Scientist: The target is a TraR/DksA family transcriptional regulator from Alphaproteobacteria, perhaps just one domain of it. The site is mostly helix, with many acidic side chains, leucines set among them and a few basic residues close by. What does that ask of a binder?

Colleague: Two things at once: opposite charge for the acids, and greasy surface to cover the leucines. Here the binder is a nanobody, so three CDR loops share the work. Keep in mind that structures and outcomes alike are computed, not measured: each effect comes from comparing a structure prediction model's scores for the interfaces.

Scientist: These are the starting sequences, each numbered sequentially along its own chain.
Target: MLDTGKLRQKFEARIAKLLESAKEIDAELREKPSPDFEENATEMEDDEVLEGLGNVALEEIGKLRIAIQRIDNGIYETCVECSEPISEARLAAVPHATKCMDCVKD
Starting nanobody: QVQLVESGGGLVQSGDSLRLSCTASGRKIRFFYMGWYRQAPGKRRELVADIDVGGETNYADSVKGRFTISRDNTKDTVYLQMNSLKPEDTAVYYCNAVHILSMKDYWGKGTQVTVSS

Predicted complex (target, then binder):
């Protein structure tokens, strides 16, 4: 059985590393975003960080966040299409897989 | 802080096509997983289709081959092309957006699709 606690930590660390690269670029070009606005400031800060990332990195963050959510919900190893187990070998090769090999061929 | 507005629903006959649109305001959908859900009276809301940031799609078995989800990040709009509609497709269709960093989700108010036999 996979150690999903270790996987969760690994996924969080990878996300943090990708975001750190964007924050480094943002910090060089401008100061920390000003809290000039009352409401959506945190959401706007998130999107400003994401603007510094290319599409490949954005895709990776999104997939890792979904994988973490599936771990937290106890369904990381469950195919979303057929509900059968996703093999440990498949999850080792494709950590963010949501479908078993049979369903991914469809 | 993001507002989703669905359009394109209506009353059609079995075998017809419809195209639903969902336009987001306030934030760029480039940073969101987007999806379509539906709910018929007395039933649970169910996933119809979703599309991730990279364009990878997923469909419910009941709609595979008939429905197509797509996104246009420059217009902040996601589409659901519905072909070969059946009475079983009758439902309120909801747009869903999930932010890739916060994982916070947002829902539209829905658009009614009614397919008569």
């Amino acid at each position: 059985m996979l150690d999903t606690g270790k996987l969760r930590q690994k996924f969080e660390a990878r996300i943090a590393k990708l975001l750190e690269s964007a924050k480094e670029i943002d910090a060089e070009l401008r100061e920390k975003p000003s809290p000039d606005f009352e409401e959506n400031a945190t959401e706007m800060e998130d999107d400003e960080v994401l603007e510094g990332l290319g599409n490949v990195a954005l895709e990776e963050i999104g997939k890792l966040r979904i994988a973490i959510q599936r771990i937290d919900n106890g369904i990381y190893e469950t195919c979303v299409e057929c509900s059968e187990p996703i093999s440990e070998a498949r999850l080792a090769a494709v950590p963010h897989a949501t479908k078993c090999m049979d369903c991914v061929k469809d | 802080q993001v507002q989703l507005v669905e359009s394109g629903g209506g009353l059609v006959q079995s075998g017809d096509s419809l195209r639903l649109s969902c336009t987001a305001s306030g934030r760029k959908i480039r940073f969101f997983y987007m999806g379509w859900y539906r709910q018929a009276p007395g039933k649970r809301r169910e996933l119809v289709a979703d599309i991730d940031v990279g364009g990878e799609t997923n469909y419910a078995d009941s709609v595979k081959g008939r429905f197509t989800i797509s996104r246009d990040n420059t217009k902040d709009t996601v589409y659901l092309q519905m072909n070969s509609l059946k009475p079983e497709d009758t439902a309120v269709y909801y747009c869903n957006a999930v932010h890739i960093l916060s994982m916070k989700d947002y829902w539209g108010k829905g658009t009614q699709v009614t397919v008569s036999s």

Scientist: The first step pairs Y33R in CDR1 with G54Y in CDR2. Y33 packs on the target's G62 and I66, and its side chain hydrogen-bonds to the backbone of G62. G54 only comes near E59. Should the pair be considered a gain-of-binding variant?

Colleague: No, it is predicted to lose binding, so the start remains the best design so far. The model can't place this variant with confidence, so there are no new contacts to read. One plausible reason is that arginine gives up the aromatic ring that covered I66.

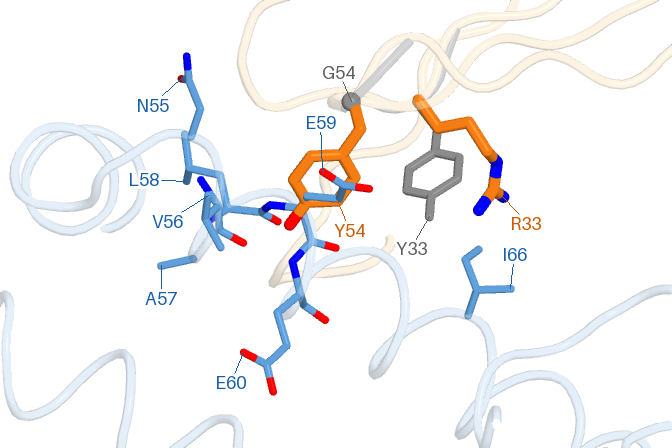
Y33R and G54Y, laid onto the earlier design's pose, near the target's L58, E59 and I66, with old side chains gray, new ones orange and target residues blue. Only one of the repeated predictions is pictured each time, with dashes for its possible hydrogen bonds; some don't hold up in repeat predictions, and the text doesn't count them.

Scientist: Next, L101I and M103L, both in CDR3. L101 packs on L19, D46 and L50, and its backbone hydrogen-bonds to R65. M103 packs on R65. Is that a gain or a loss, in your view?

Colleague: Seemingly neither; the model expects a wash, and the pair is not carried forward. I101 keeps the packing but loses the backbone bond, and L103 has no steady contact. R27 and K104 also let go of E43. Both replacements swap one greasy side chain for another, which may be why so little changes overall.

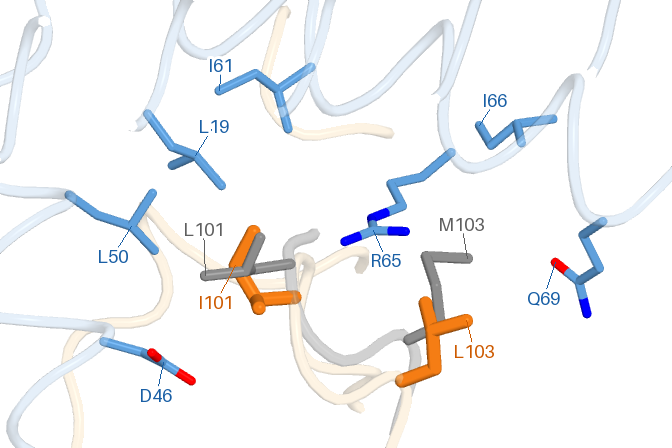
L101I and M103L near the target's L19, D46, L50 and R65.

Scientist: Then M103L again, this time with K104R. M103 packs on R65, and K104 forms a salt bridge with E43. What consequence does this have for binding?

Colleague: Binding is predicted to become stronger, and this is the new best design so far. L103 packs on R65 and Q69. R104 merely approaches E43, but H99 now packs on that residue and S102 hydrogen-bonds to it, while K28 packs on E51. Those neighbours may make up for the lost salt bridge. The step can't say which replacement matters more.

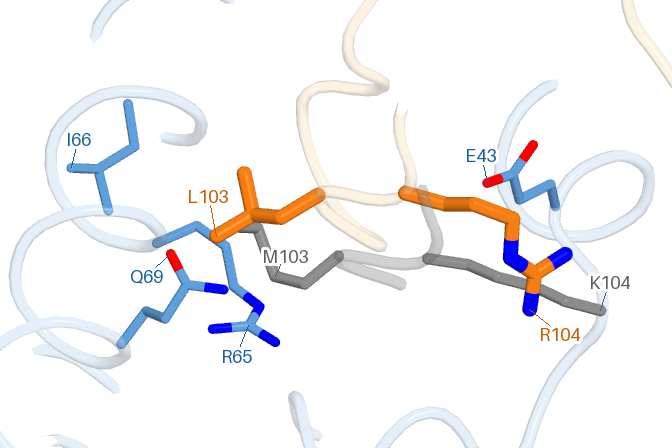
M103L and K104R near the target's E43, R65, I66 and Q69.

Scientist: Now V53K in CDR2 with L101Y in CDR3. V53 sits near L58 and E59. L101 packs on D46, L50 and I61, with its backbone still bonded to R65. Does this count as a gain of binding?

Colleague: No, a large loss is predicted, and the best design so far stands. The variant gets no trustworthy placement. Size is a possible cause: tyrosine is much bulkier than the leucine it replaces. V53K could equally be to blame.

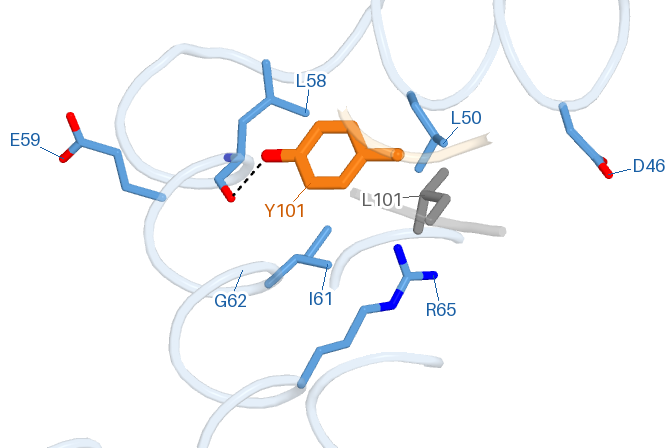
L101Y near the target's D46, L50, I61 and R65.

Scientist: Still in CDR3, I100L comes with L103P. I100 packs on L50, and L103 on R65 and Q69. Gain or loss?

Colleague: Seemingly a loss, by the model's reckoning, so neither is kept. L100 stays on L50 and its backbone gains a hydrogen bond to R65, but P103 holds nothing steadily. K28 stops packing on E51, and R30 loses its contacts with L58 and the backbone of L53. Proline offers less greasy surface than leucine, which may explain part of it.

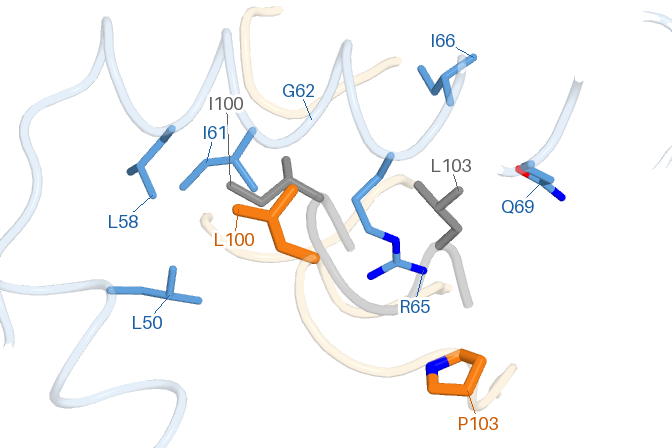
I100L and L103P near the target's L50, R65, I66 and Q69.

Scientist: Over to CDR2, with D52K and G54L. D52 lies near K63 and G54 near E59, neither with much contact. What happens to binding?

Colleague: It is expected to become stronger, and both replacements carry forward. K52 packs on E59. L54 packs on N55, V56 and E59, and its backbone hydrogen-bonds to E59. V53 gains packing on N55 and a backbone bond to E59. On the other side, Y33 loses its bond to G62 and L101 its packing on L50. Likely, leucine supplies greasy surface that glycine lacks, and lysine's charge suits E59; their shares can't be separated.

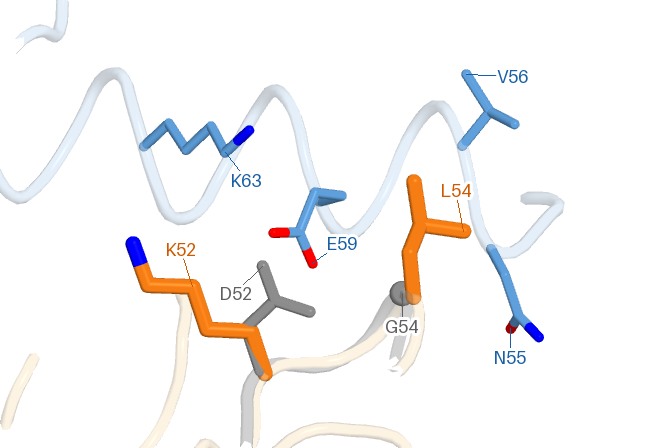
D52K and G54L near the target's N55, V56, E59 and K63.

Scientist: Next are G26N and Y33F in CDR1. G26 touches nothing steadily. Y33 packs on G62 and I66, and its side chain now bonds to the backbone of K63. Is this a gain-of-binding variant?

Colleague: Yes, it is predicted to gain binding, and it becomes the best design so far. F33 keeps the packing and gives up the hydrogen bond. N26 still touches nothing, while K52 adds packing on K63 and I100 on G62. Perhaps the ring matters more here than the hydroxyl, though G26N came along and may contribute.

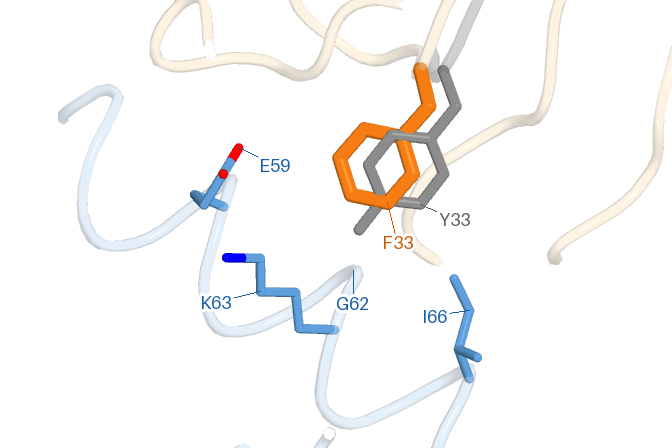
Y33F near the target's E59, G62, K63 and I66.

Scientist: R27Y in CDR1 and H99K in CDR3 follow. R27 forms salt bridges with E43 and D47 and packs on M44. H99 packs on E43 and hydrogen-bonds to D47. Would you call the pair a gain or a loss?

Colleague: Seemingly a loss, and a large one in the model's estimate; the best design so far is unchanged. K99 does form salt bridges with E43 and D47, but Y27 only packs on D47. K28 loses its salt bridge with E51, F31 its hold on D47, and I100 trades L50 for I61. My inference is that positive charge has been moved from 27 to 99 rather than added.

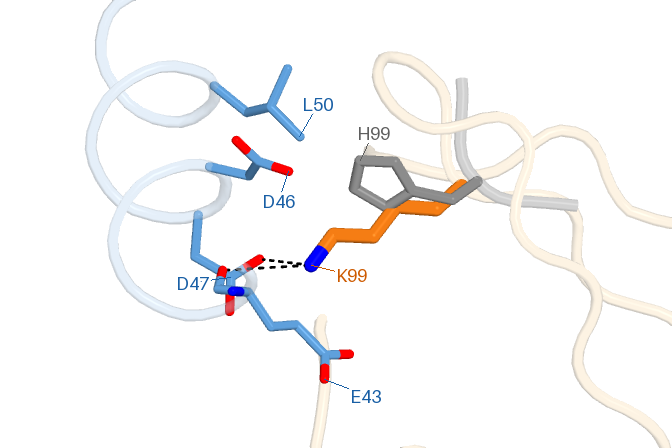
H99K near the target's E43, D46, D47 and L50.

Scientist: Now R30T in CDR1 with L54R in CDR2. R30 packs on L58 and hydrogen-bonds to N55 and the backbone of L53. L54 has the contacts with N55, V56 and E59 that you described. What is the consequence?

Colleague: Binding is predicted to become far weaker, so both are dropped. No reliable pose comes out. Threonine is shorter than arginine and uncharged, so it probably can't replace R30's contacts, but L54R may do harm as well.

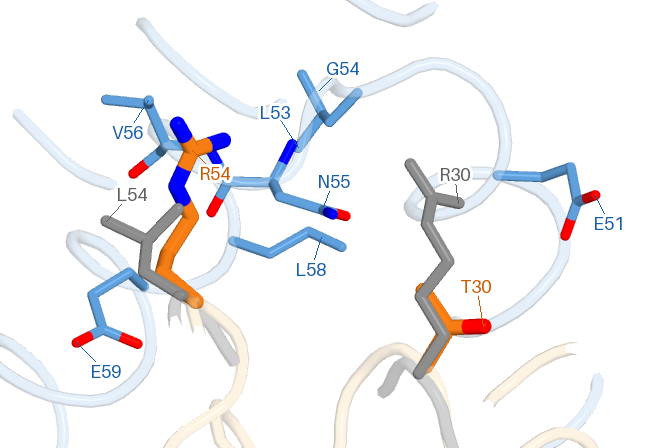
R30T and L54R, laid onto the earlier design's pose, near the target's L53, N55, V56, L58 and E59.

Scientist: Two in CDR2: L54E and E56Y. L54 has the same contacts as before. E56 forms a salt bridge with K63, although it also sits close to E59, which has the same charge. Does binding improve?

Colleague: No, the model predicts a large loss, and the best design so far stays. E54 packs on E59 and K63, and Y56 finds no steady partner. R30 loses L58 and the backbone of L53. K52 shifts from K63 to I66, and F33 adds R65. A likely problem is charge: E54 brings a second negative group to E59, while K63 loses its salt bridge.

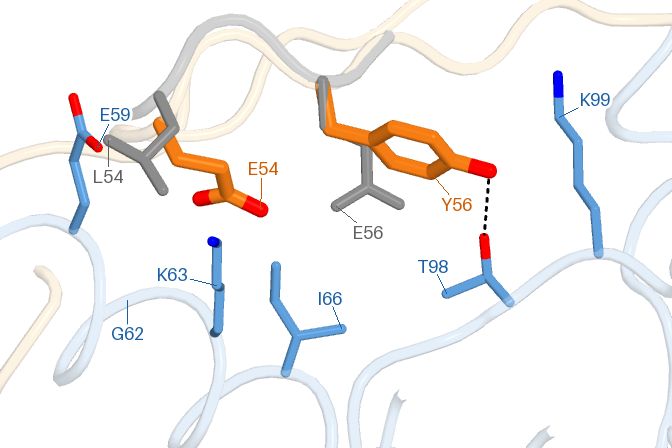
L54E and E56Y, with the old binder laid onto the new pose, near the target's E59, K63, I66 and K99.

Scientist: Then F31A in CDR1 and Y106L in CDR3. F31 packs on D47, L50, E51 and L58. Y106 packs on E43 and hydrogen-bonds to it. Gain or loss?

Colleague: Seemingly a loss, as modelled, and the pair is set aside. A31 hardly reaches L50, and L106 has no steady contact. K28's salt bridge with E51 goes too, as does H99's packing on E43. The simplest inference is lost surface at 31 and lost polarity at 106, in unknown proportion.

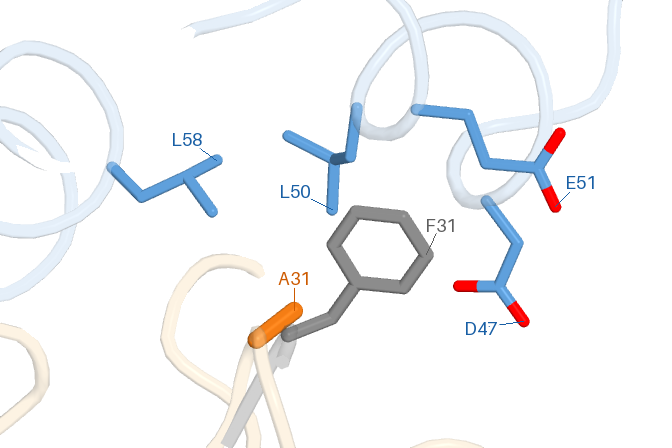
F31A near the target's D47, L50, E51 and L58.

Scientist: Next, L54Y with H99R. L54 covers N55, V56 and E59; H99 packs on E43 and hydrogen-bonds to D47. What does this do to binding?

Colleague: It is predicted to become much weaker, so the best design so far holds. Y54 packs on E59, G62, K63 and H96, but no longer on N55 or V56. R99 keeps E43 and gains a salt bridge with D47. Meanwhile R27 leaves M44, F31 leaves D47 and K52 leaves K63. Tyrosine's extra bulk may be what shifts the contacts at 54.

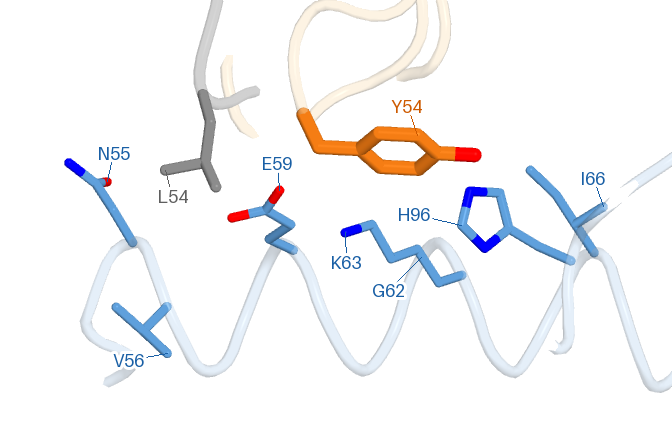
L54Y near the target's N55, V56, E59, K63 and H96.

Scientist: Back to CDR1 for K28A and F31V. K28 forms a salt bridge with E51, and F31 packs on D47, L50, E51 and L58. Should this be considered a gain?

Colleague: No, it is predicted to lose binding, and neither is kept. V31 holds L50 and L58 but not D47 or E51, and A28 barely meets E51. R30 picks up a bond to the backbone of E51, while I100 loses G62. Less charge and a smaller side chain together probably account for it.

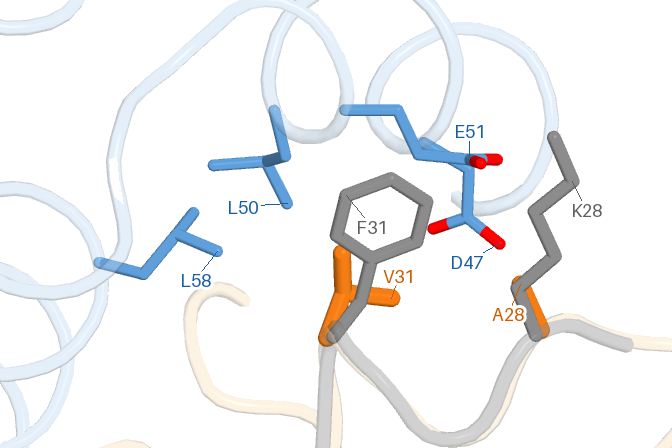
K28A and F31V near the target's D47, L50, E51 and L58.

Scientist: F33N and E56F come next. F33 packs on G62 and I66; E56 keeps its salt bridge with K63. Your view?

Colleague: Seemingly a loss, and the model makes it a large one; the best design so far remains. The pose is too uncertain to show contacts. Asparagine is polar and has no ring to lay on I66, and E56F removes the charge facing K63. Either could be responsible.

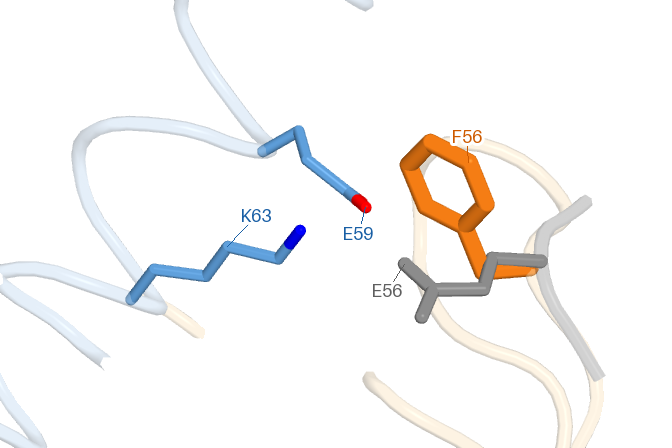
E56F, laid onto the earlier design's pose, near the target's E59 and K63.

Scientist: What about L54G with L103M? L54 has its usual contacts, and L103 packs on R65, I66 and Q69. What is the consequence?

Colleague: Binding is expected to become weaker, so the leucines stay. G54 only nears E59, and V53 loses both N55 and its backbone bond to E59. K52 leaves K63. M103 keeps R65 and I66 but not Q69. Glycine has no side chain to cover the surface, which probably costs most at 54, though L103M isn't cleared.

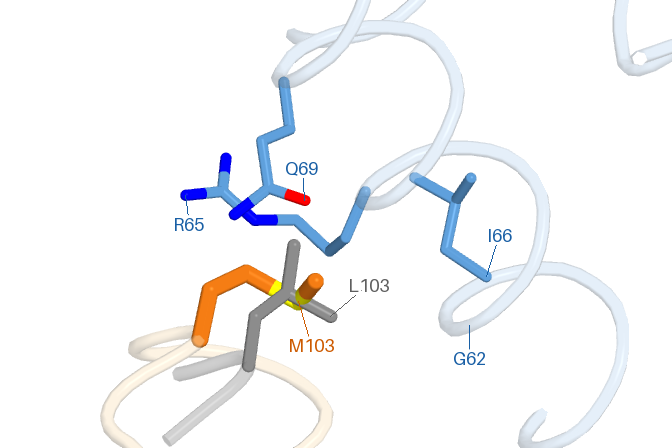
L103M near the target's G62, R65, I66 and Q69.

Scientist: And L54I with L103G, starting from those same contacts? Is that a gain of binding?

Colleague: No, a large loss is predicted, and the best design so far is kept. With no dependable pose, the contacts don't explain it. L103G strips away a greasy side chain, which may well hurt. Isoleucine is as greasy as leucine, so the effect of L54I alone stays open.

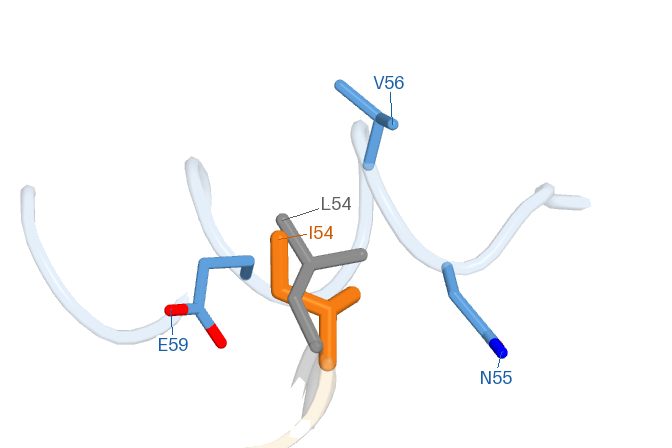
L54I, laid onto the earlier design's pose, near the target's N55, V56 and E59.

Scientist: Then S102D and R104K, both in CDR3. S102 packs on E43 and hydrogen-bonds to it, and R104 lies near the same residue. Gain or loss?

Colleague: Seemingly a loss, again a large one by prediction, and neither is carried forward. The variant can't be placed confidently. Aspartate would set a negative charge beside E43, a likely source of repulsion, but R104K can't be excluded.

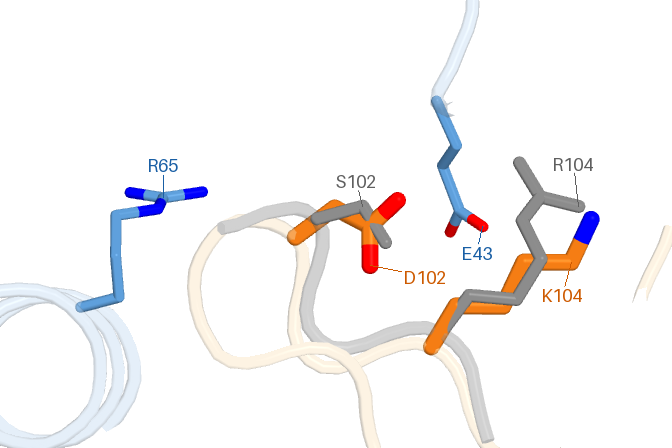
S102D and R104K, laid onto the earlier design's pose, near the target's E43 and R65.

Scientist: So which design ends up as the overall best?

Colleague: The one from the step with G26N and Y33F. It carries N26, F33, K52, L54, L103 and R104, and is predicted to bind far better than the start.
Final nanobody: QVQLVESGGGLVQSGDSLRLSCTASNRKIRFFFMGWYRQAPGKRRELVADIKVLGETNYADSVKGRFTISRDNTKDTVYLQMNSLKPEDTAVYYCNAVHILSLRDYWGKGTQVTVSS

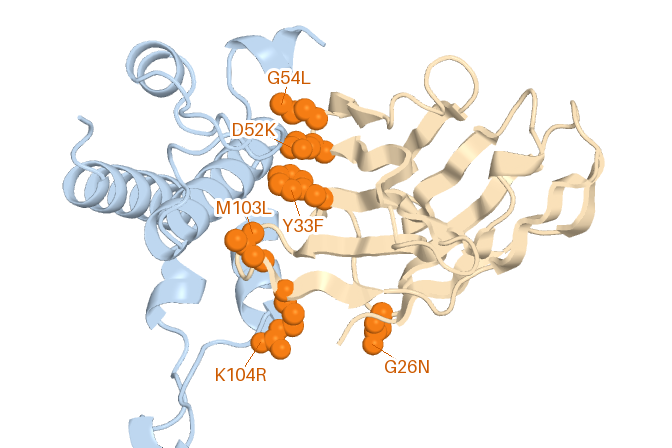
The whole final complex, target pale blue and binder pale orange, with the side chains that differ from the start as orange spheres.

Scientist: What does this target want from a binder, then?

Colleague: The predictions favor positive charge in CDR1 facing the acids: R27 to E43 and D47, K28 to E51, with R30 reaching N55 and the backbone of L53. Between them, F31 needs to be large and greasy to cover L50 and L58; alanine and valine both came with losses. Position 33 favors an aromatic ring on G62 and I66, not arginine or asparagine.

In CDR2, leucine is the best choice seen at 54. Glycine, tyrosine, arginine, glutamate and isoleucine all did worse, though always alongside another replacement. K52 suits E59, and E56 is worth keeping for K63, since neither aromatic tried there helped.

In CDR3, I100, L101 and L103 form the greasy stretch, where tyrosine at 101 and proline or glycine at 103 look risky. H99, S102 and Y106 meet E43 with polar groups. More positive charge at 99 didn't help despite new salt bridges, and negative charge at 102 is best avoided. Because every step changed two residues, these are leanings for single positions, not proofs.